# A nanobody against the strand edge of a LytTR domain

An exposed β-strand edge poses a double chemical problem. Its backbone amides and carbonyls need hydrogen-bond partners in the right register, while the side chains on either face need neighbours of suitable shape and polarity. At this site on the HTH LytTR-type domain-containing protein from Draconibacterium, those side chains mix aliphatic and aromatic groups with charged ones, so covering the greasy surface risks taking water away from a charge.

Target sequence: MQRIIITTARYSELVNTQTIVYCKAEGSYTRLVLENNKQILISRNLSWLENFIESSLFIRPHRSFLVNLGYINRVFVNEGKIGLTKGVDIPVSRYKSKQVLEALHKFCLE

Starting nanobody: QVQLVESGGGSVQAGGSLRLSCAASGSVSSFALMGWFRQAPGKEREGVAALLVGNGATYYADSVKGRFTVSLDNAKNTVYLQMNSLKPEDTALYYCAALELRSDVIPVREDDLYWGQGTQVTVSA

Backbone model:
């Protein structure tokens, strides 16, 4: 269970990475969307964050999204997307489809 | 080089109170997180209480909630652990720990912590 501290000009917060639903690239910034609907904007790009989080809990189905496997509740194979809890759909690039399915299979086993 | 010096340990009867102090050699504003760990004989070291330096938010292990309070005195660069309603199972070596504020996003890892030498707390039945 990895915990991180995020410090902004306005607040400091201790975040358990398991509570992050997904991360969205926004230029040189990344937006973290948490399970309590809180959003945090960090001054780090998504590639940095992907390497920073030391967890097989996350996958990168698309250049703009890093997704917590525990919040995926549907896979739309023919539409190239995954559905998260809370009704958010995340695109899956065609080069990532196999990796996403393999990661989901491994996650569901343990 | 950061130094953390604990004090305030000792022996007390069950139901008693102790206050631990941890004095930092530099400004506590250089830390993101300060807190307390403990290790009882034959057990793994466990987190007890922690405080985010930037906003004062506090976190506690379930076993100490309602009995222990962590606090920070910025002027004295000292973090405290007030321990009330002590039980024999609270007997342990208590360590102060601190995580450096090096960036806007910091992993919380035991390997990255600065540690004090520890102070013994013994609670007799």
């Amino acid at each position: 269970m990895q915990r991180i501290i995020i410090t902004t000009a306005r607040y400091s917060e201790l975040v358990n990475t398991q509570t992050i639903v997904y991360c969205k690239a926004e230029g040189s910034y990344t937006r973290l969307v948490l399970e309590n609907n809180k959003q945090i904007l960090i001054s780090r790009n998504l590639s940095w964050l992907e390497n920073f989080i030391e967890s097989s809990l996350f996958i990168r189905p698309h250049r703009s999204f890093l997704v917590n496997l525990g919040y995926i509740n549907r896979v739309f194979v023919n539409e190239g997307k995954i559905g998260l809890t809370k009704g958010v759909d995340i695109p899956v690039s065609r080069y990532k489809s196999k990796q996403v399915l393999e990661a989901l299979h491994k996650f569901c086993l343990e | 080089q950061v130094q953390l010096v604990e004090s305030g340990g000792g022996s007390v009867q069950a139901g008693g109170s102790l206050r631990l102090s941890c004095a930092a050699s530099g400004s506590v504003s250089s830390f993101a997180l300060m807190g307390w760990f403990r290790q009882a004989p034959g057990k793994e070291r466990e987190g007890v209480a922690a405080l985010l330096v930037g906003n004062g938010a506090t976190y506690y292990a379930d076993s100490v909630k309602g009995r222990f309070t962590v606090s920070l005195d910025n002027a004295k660069n000292t973090v405290y652990l007030q321990m009330n309603s002590l039980k024999p199972e609270d007997t342990a070596l208590y360590y102060c720990a601190a995580l450096e504020l090096r960036s806007d996003v910091i992993p919380v890892r035991e390997d990255d912590l600065y540690w004090g030498q520890g102070t013994q707390v013994t609670v007799s039945a």

All structures and binding effects described here were predicted by computation, and none was measured. Residues are numbered sequentially along each chain, without an antibody numbering scheme.

In the starting model, the binder's CDR3 ran along the target's first strand, with D104, I106 and V108 pairing through their backbones with target T7, I5 and R3. Binder V105 and P107 reached the helix bearing target F52. CDR1 rested on target I5, and CDR2 extended over the neighbouring strand, from S12 to L14. This nanobody was the first working design, meaning the best so far, on which each new set of edits was made.

## 1. L101T/D104A

With L101T/D104A applied, binding was predicted to weaken greatly. In CDR3, L101 had rested against target T7, while D104 had paired with the T7 backbone and formed a salt bridge with target R44. The variant could not be placed reliably on the target. Losing both a nonpolar contact and a charge pair was a plausible cause, though this design could not separate them.

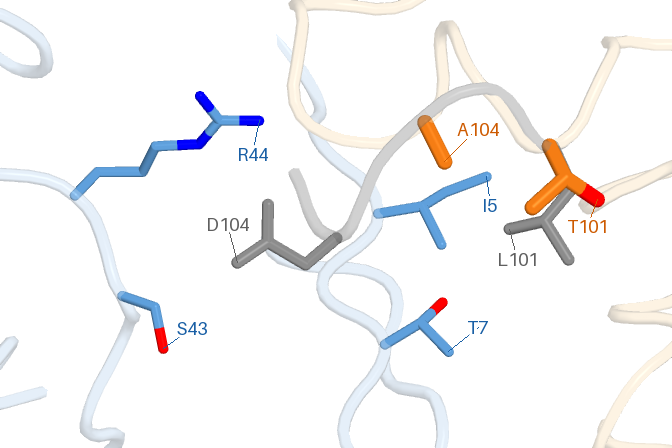
L101T/D104A laid onto the earlier pose near target I5, T7, S43 and R44, with old side chains gray, new ones orange and target residues blue. Here and below, any dashes link polar atoms that lie close in one sampled model; the text follows the consensus of the predictions, so the two can differ.

## 2. A32G/Y59I

Introduced into the binder, A32G/Y59I gave a severely compromised predicted affinity. A32 in CDR1 had touched target I5, and Y59 in CDR2 had lain against target L14. The edits removed a methyl group from one patch and an aromatic ring from the other, and no trustworthy binding mode emerged. Either loss, or both, could have been responsible.

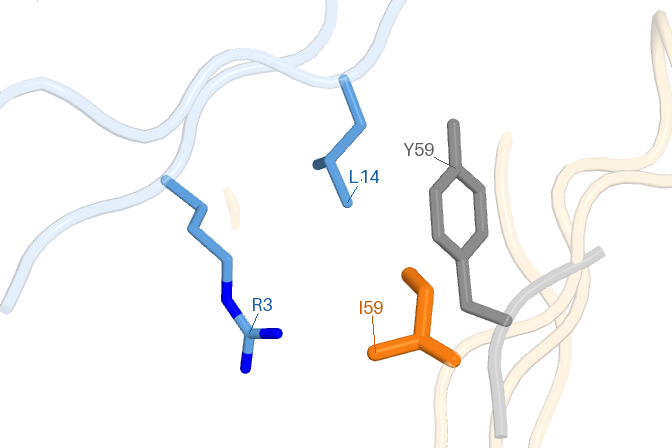
The Y59I edit beside target R3 and L14.

## 3. L33V/L52R

The modelled affinity conferred by L33V/L52R trailed that of the working design. Both leucines, L33 in CDR1 and L52 in CDR2, had covered target I5, with L52 also reaching E13 and L14. Now the nanobody shifted: V33 only grazed target S12, while R52 lay against target Y11 and hydrogen-bonded to its backbone and to S12.

Binder V105 gained hydrogen bonds to target S43, but binder A32, N55 and Y59 lost their contacts, and binder R102 came near the like charge of target R44. The new polar contacts apparently did not repay the lost packing.

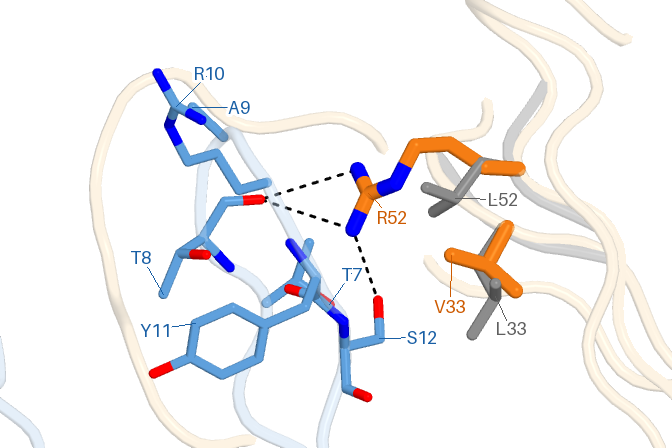
L33V/L52R near target T7 through S12, with the old binder laid onto the new pose.

## 4. N55R

Engineered into the working design, N55R sharply loosened predicted binding. N55 in CDR2 had hydrogen-bonded to the backbone of target S12, and with arginine there the model found no dependable placement. A long cation may have been hard to accommodate beside the loop carrying target R10, but without a reliable structure that remained a guess.

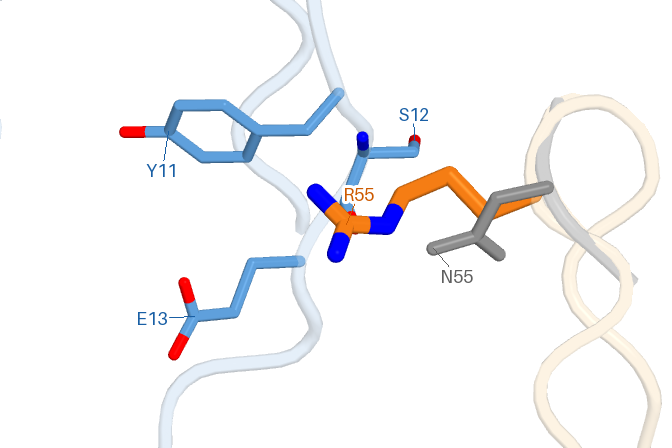
N55R laid onto the earlier pose, with target Y11, S12 and E13.

## 5. I106Y

The I106Y variant was predicted to associate with the target less readily than the working design. This CDR3 position kept its backbone pairing with target I5, and the new ring also leaned on that residue. However, binder A32, L33 and L52 all lost touch with I5, despite small gains elsewhere at target T7 and R44. The bulky tyrosine seemed to have displaced the side chains that already enclosed the isoleucine.

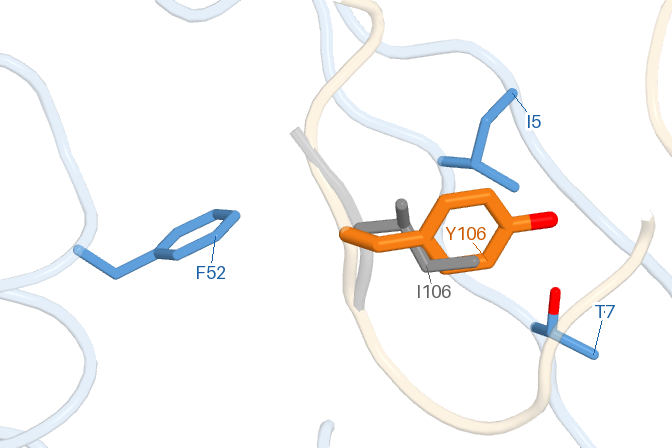
I106Y with target I5, T7 and F52.

## 6. L52R

In silico, the L52R variant's affinity declined steeply relative to the working design. Leucine had spanned target I5, E13 and L14, whereas the arginine variant had no well-defined position on the target. The nearby glutamate might suggest a salt bridge, but the flanking side chains were aliphatic, and burying a guanidinium among them was probably costly. The starting nanobody remained the working design.

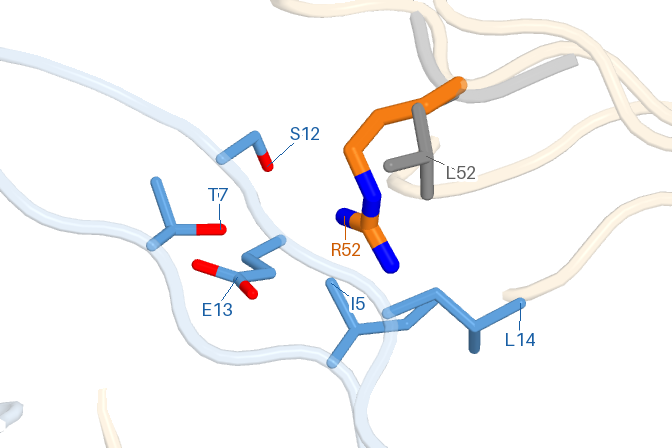
L52R laid onto the earlier pose, with target I5, T7, S12, E13 and L14.

## 7. N55Y/I106Q

When N55Y/I106Q was applied, binding was predicted to strengthen. Y55 exchanged the asparagine's hydrogen bond to target S12 for one to the T8 backbone, and spread its ring over target R10, Y11 and S12. Q106 kept the main-chain pairing with target I5, and binder S103 gained a hydrogen bond to target R44.

The ring was the more conspicuous change, but a flexible, polar glutamine might also have suited the strand better than isoleucine. Neither could be credited alone, and both were carried forward.

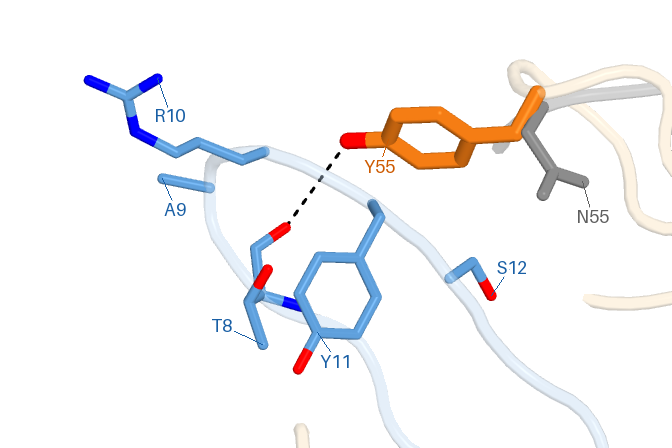
N55Y against target T8, A9, R10, Y11 and S12.

## 8. D104G

Placed in this new working design, D104G left the computed affinity badly compromised. Glycine still paired with the backbone of target T7, but the salt bridge to target R44 vanished, as did binder S103's hydrogen bond to that arginine. Backbone pairing thus appeared insufficient here. The carboxylate probably anchored R44, and glycine's flexibility may also have made CDR3 harder to order.

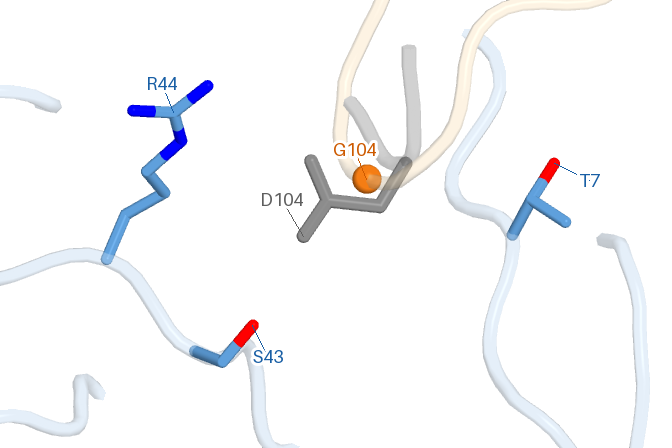
D104G with target T7, S43 and R44.

## 9. P107K

The predicted affinity conferred by P107K exceeded that of the working design. Proline in CDR3 had simply rested on target F52, and lysine kept that contact while adding a hydrogen bond to the F52 backbone. Lysine can lay its methylenes against a ring and still offer a donor to a carbonyl, which proline cannot supply. That combination plausibly explained the gain, and K107 was kept.

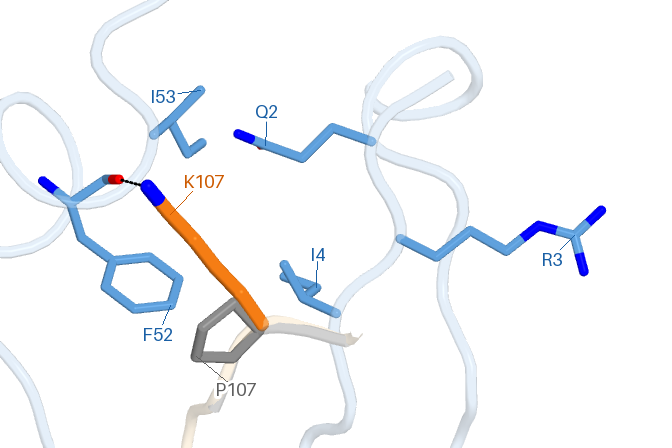
P107K with target Q2, R3, I4, F52 and I53.

## 10. Y55N

Engineered into the working design, the reversion Y55N roughly preserved predicted binding. Asparagine gave up the contacts with target T8, R10 and Y11, settling against S12 and recovering its hydrogen bond to that backbone. A small amide and a broad ring thus looked like comparable solutions. This hinted that I106Q had mattered in design 7, although the background had since changed. Y55 stayed.

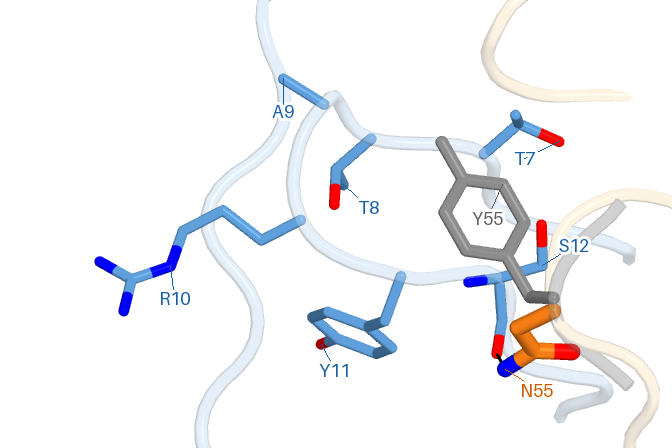
Y55N beside target T7 through S12.

## 11. A32G

Carrying A32G alone, the nanobody was expected to bind less readily than the working design. The alanine had only brushed target I5, and glycine made no persistent contact. Binder L101 now touched I5, while Y55 lost its hydrogen bond to target T8. With so little direct contact at stake, the penalty may have come from a more flexible CDR1.

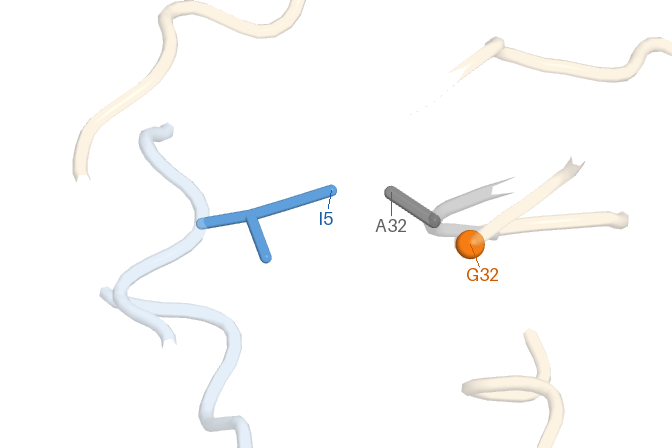
A32G next to target I5.

## 12. L33N

The L33N variant's computed affinity fell far below that of the working design. Asparagine still lay against target I5, though binder Y55 again lost its bond to target T8. Design 10 had shed that bond without evident cost, so the likelier cause was chemical. An amide pressed against isoleucine gives up water and receives no hydrogen bond in return.

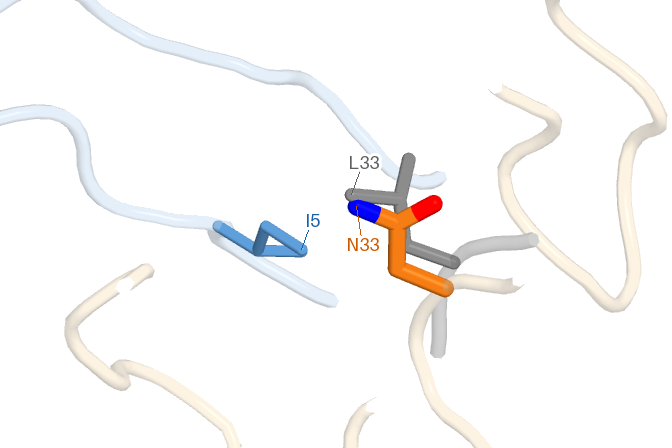
L33N next to target I5.

## 13. G54A

With G54A applied, the hold on the target was predicted to strengthen. This CDR2 glycine had made no lasting contact, and alanine only skimmed target T7 and S12. Such light contacts hardly explained the result, though the methyl may have filled a small gap or restrained the loop. A54 joined the working design.

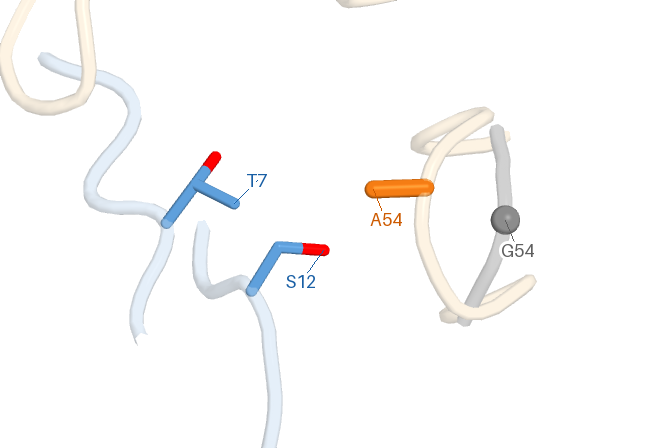
G54A with target T7 and S12.

## 14. S103T

Introduced into CDR3, S103T gave a predicted affinity that was essentially conserved. Threonine hydrogen-bonded to target R44 just as serine had. Both carry a hydroxyl, and the extra methyl apparently found nothing to gain or disturb. The working design retained S103.

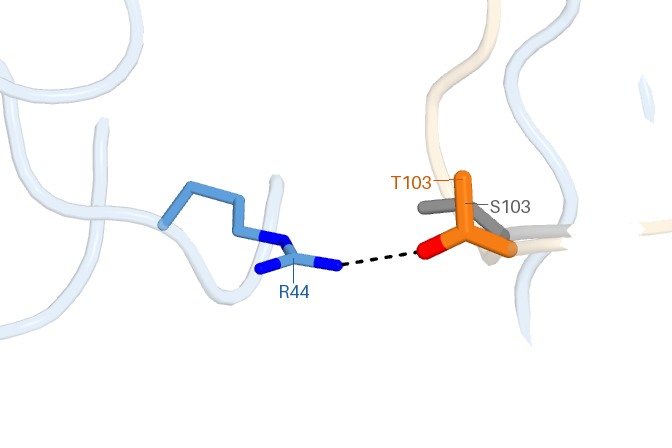
S103T beside target R44.

## 15. Y55V

The modelled affinity with Y55V fell short of the working design's. Tyrosine had by now been hydrogen-bonding to the backbones of target T8 and A9 while covering R10, Y11 and S12. Valine reached only Y11 and S12. Binder Y59 also lost a hydrogen bond to the target L14 backbone, although L101 gained contact with target T7. Valine probably suffered from offering neither a ring's breadth nor asparagine's polar group.

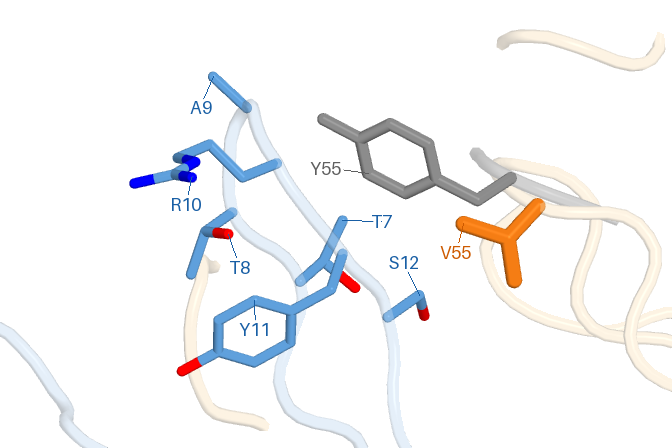
Y55V with target T7 through S12.

## 16. A32S

Built into the working design, A32S left predicted binding about where it was. Serine grazed target I5 as alanine had. Set beside the glycine result, this suggested that having a small side chain mattered more here than its polarity. A32 was retained.

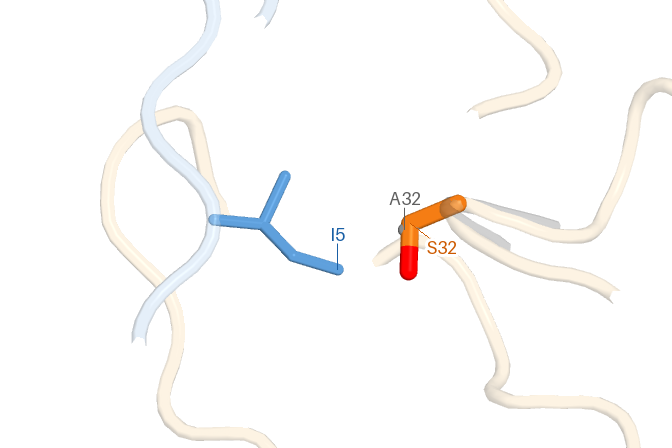
A32S next to target I5.

## 17. L33Y/K107A

The L33Y/K107A variant was predicted to associate far less readily than the working design. L33 had covered target I5, and K107 had both touched and hydrogen-bonded to target F52. After the edits, no credible complex emerged. Tyrosine may have crowded the space around I5, and alanine lacked lysine's reach, but the cost could not be divided between them.

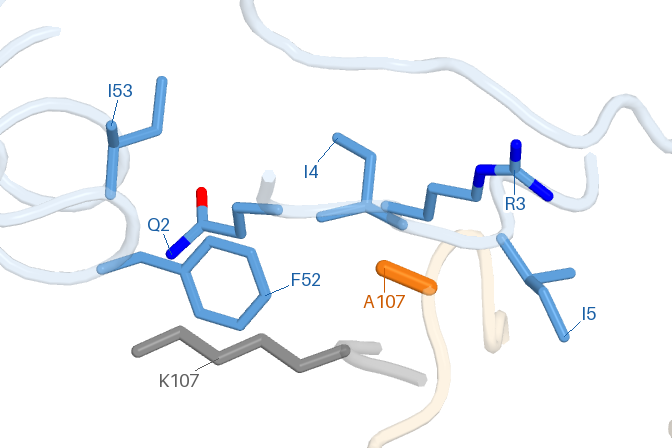
K107A laid onto the earlier pose, with target Q2 through I5, F52 and I53.

## 18. Y55F/L99I

In silico, the Y55F/L99I variant's affinity was on par with that of the working design. Phenylalanine lost the hydrogen bonds to target T8 and A9 but lay across A9 through S12. In CDR3, I99 brushed target I5 as leucine had, while binder A32, L33 and L101 gained packing against target I5, L14 and T7, respectively. The tyrosine hydroxyl looked dispensable, although those gains may have offset its loss. Neither edit was kept.

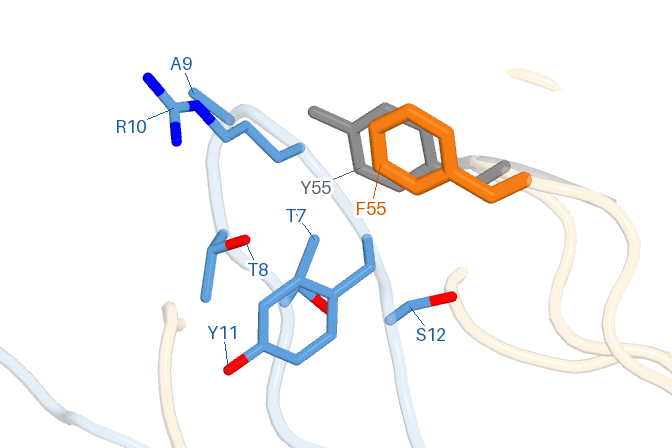
Y55F against target T7 through S12.

## 19. L33R/V105I

When L33R/V105I was applied, binding was predicted to weaken. In CDR3, I105 kept valine's contacts with target I42, W48 and F52 and added I6. R33 still touched target I5 but brought its positive charge close to target R3, and binder S103 lost its bond to target R44. Repulsion was a reasonable suspect, but I105 was never tried alone, so its own effect remained unknown. Both edits were dropped.

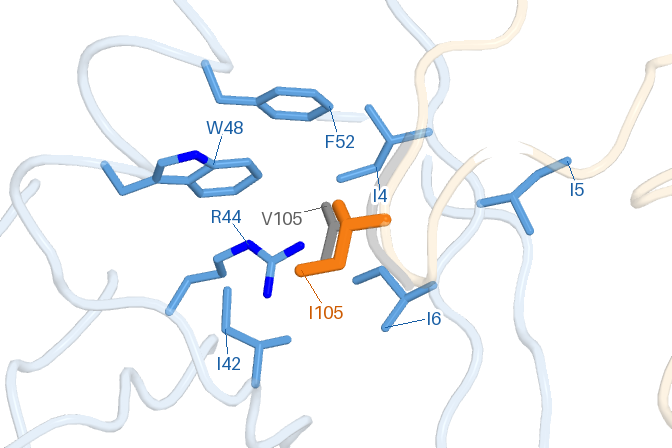
V105I among target I4, I5, I6, I42, R44, W48 and F52.

## The resulting nanobody

The best overall was design 13, which carried G54A/N55Y/I106Q/P107K. It was predicted to bind far better than the starting nanobody, and its interface was modelled with confidence.

Final sequence: QVQLVESGGGSVQAGGSLRLSCAASGSVSSFALMGWFRQAPGKEREGVAALLVAYGATYYADSVKGRFTVSLDNAKNTVYLQMNSLKPEDTALYYCAALELRSDVQKVREDDLYWGQGTQVTVSA

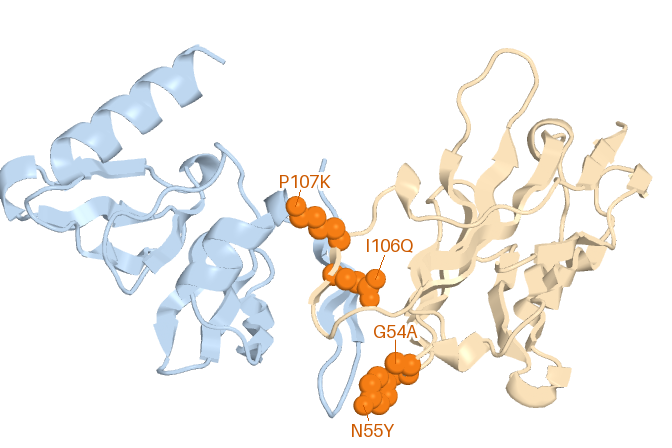
The whole final complex, with the target pale blue, the binder pale orange and the G54A/N55Y/I106Q/P107K side chains as orange spheres.

## What this target wants from a binder

The predictions favored a CDR3 that extended the target's sheet, with binder positions 104, 106 and 108 pairing with target T7, I5 and R3. Along that strand they favored aspartate at 104 facing target R44, accompanied by serine or threonine at 103. Valine at 105 sat against target I42, W48 and F52, and lysine outperformed proline at 107 beside F52. Glutamine suited 106, although its benefit was never isolated.

Around target I5 and L14, the models favored keeping the binder's leucines at 33 and 52, alanine or serine at 32, and tyrosine at 59, the last tested only in a paired edit. Near the target's T8 to S12 turn, they preferred alanine to glycine at binder position 54 and accepted an aromatic ring or asparagine at 55.

The predictions argued against removing the carboxylate at 104, putting an amide or a positive charge at 33, and placing arginine at 52 or 55. They also disfavored valine at 55, glycine at 32 and tyrosine at 106. Added contacts did not rescue designs that disturbed the nonpolar cover over target I5, and the designs predicted to bind best kept that cover, the strand pairing and the salt bridge to target R44 together.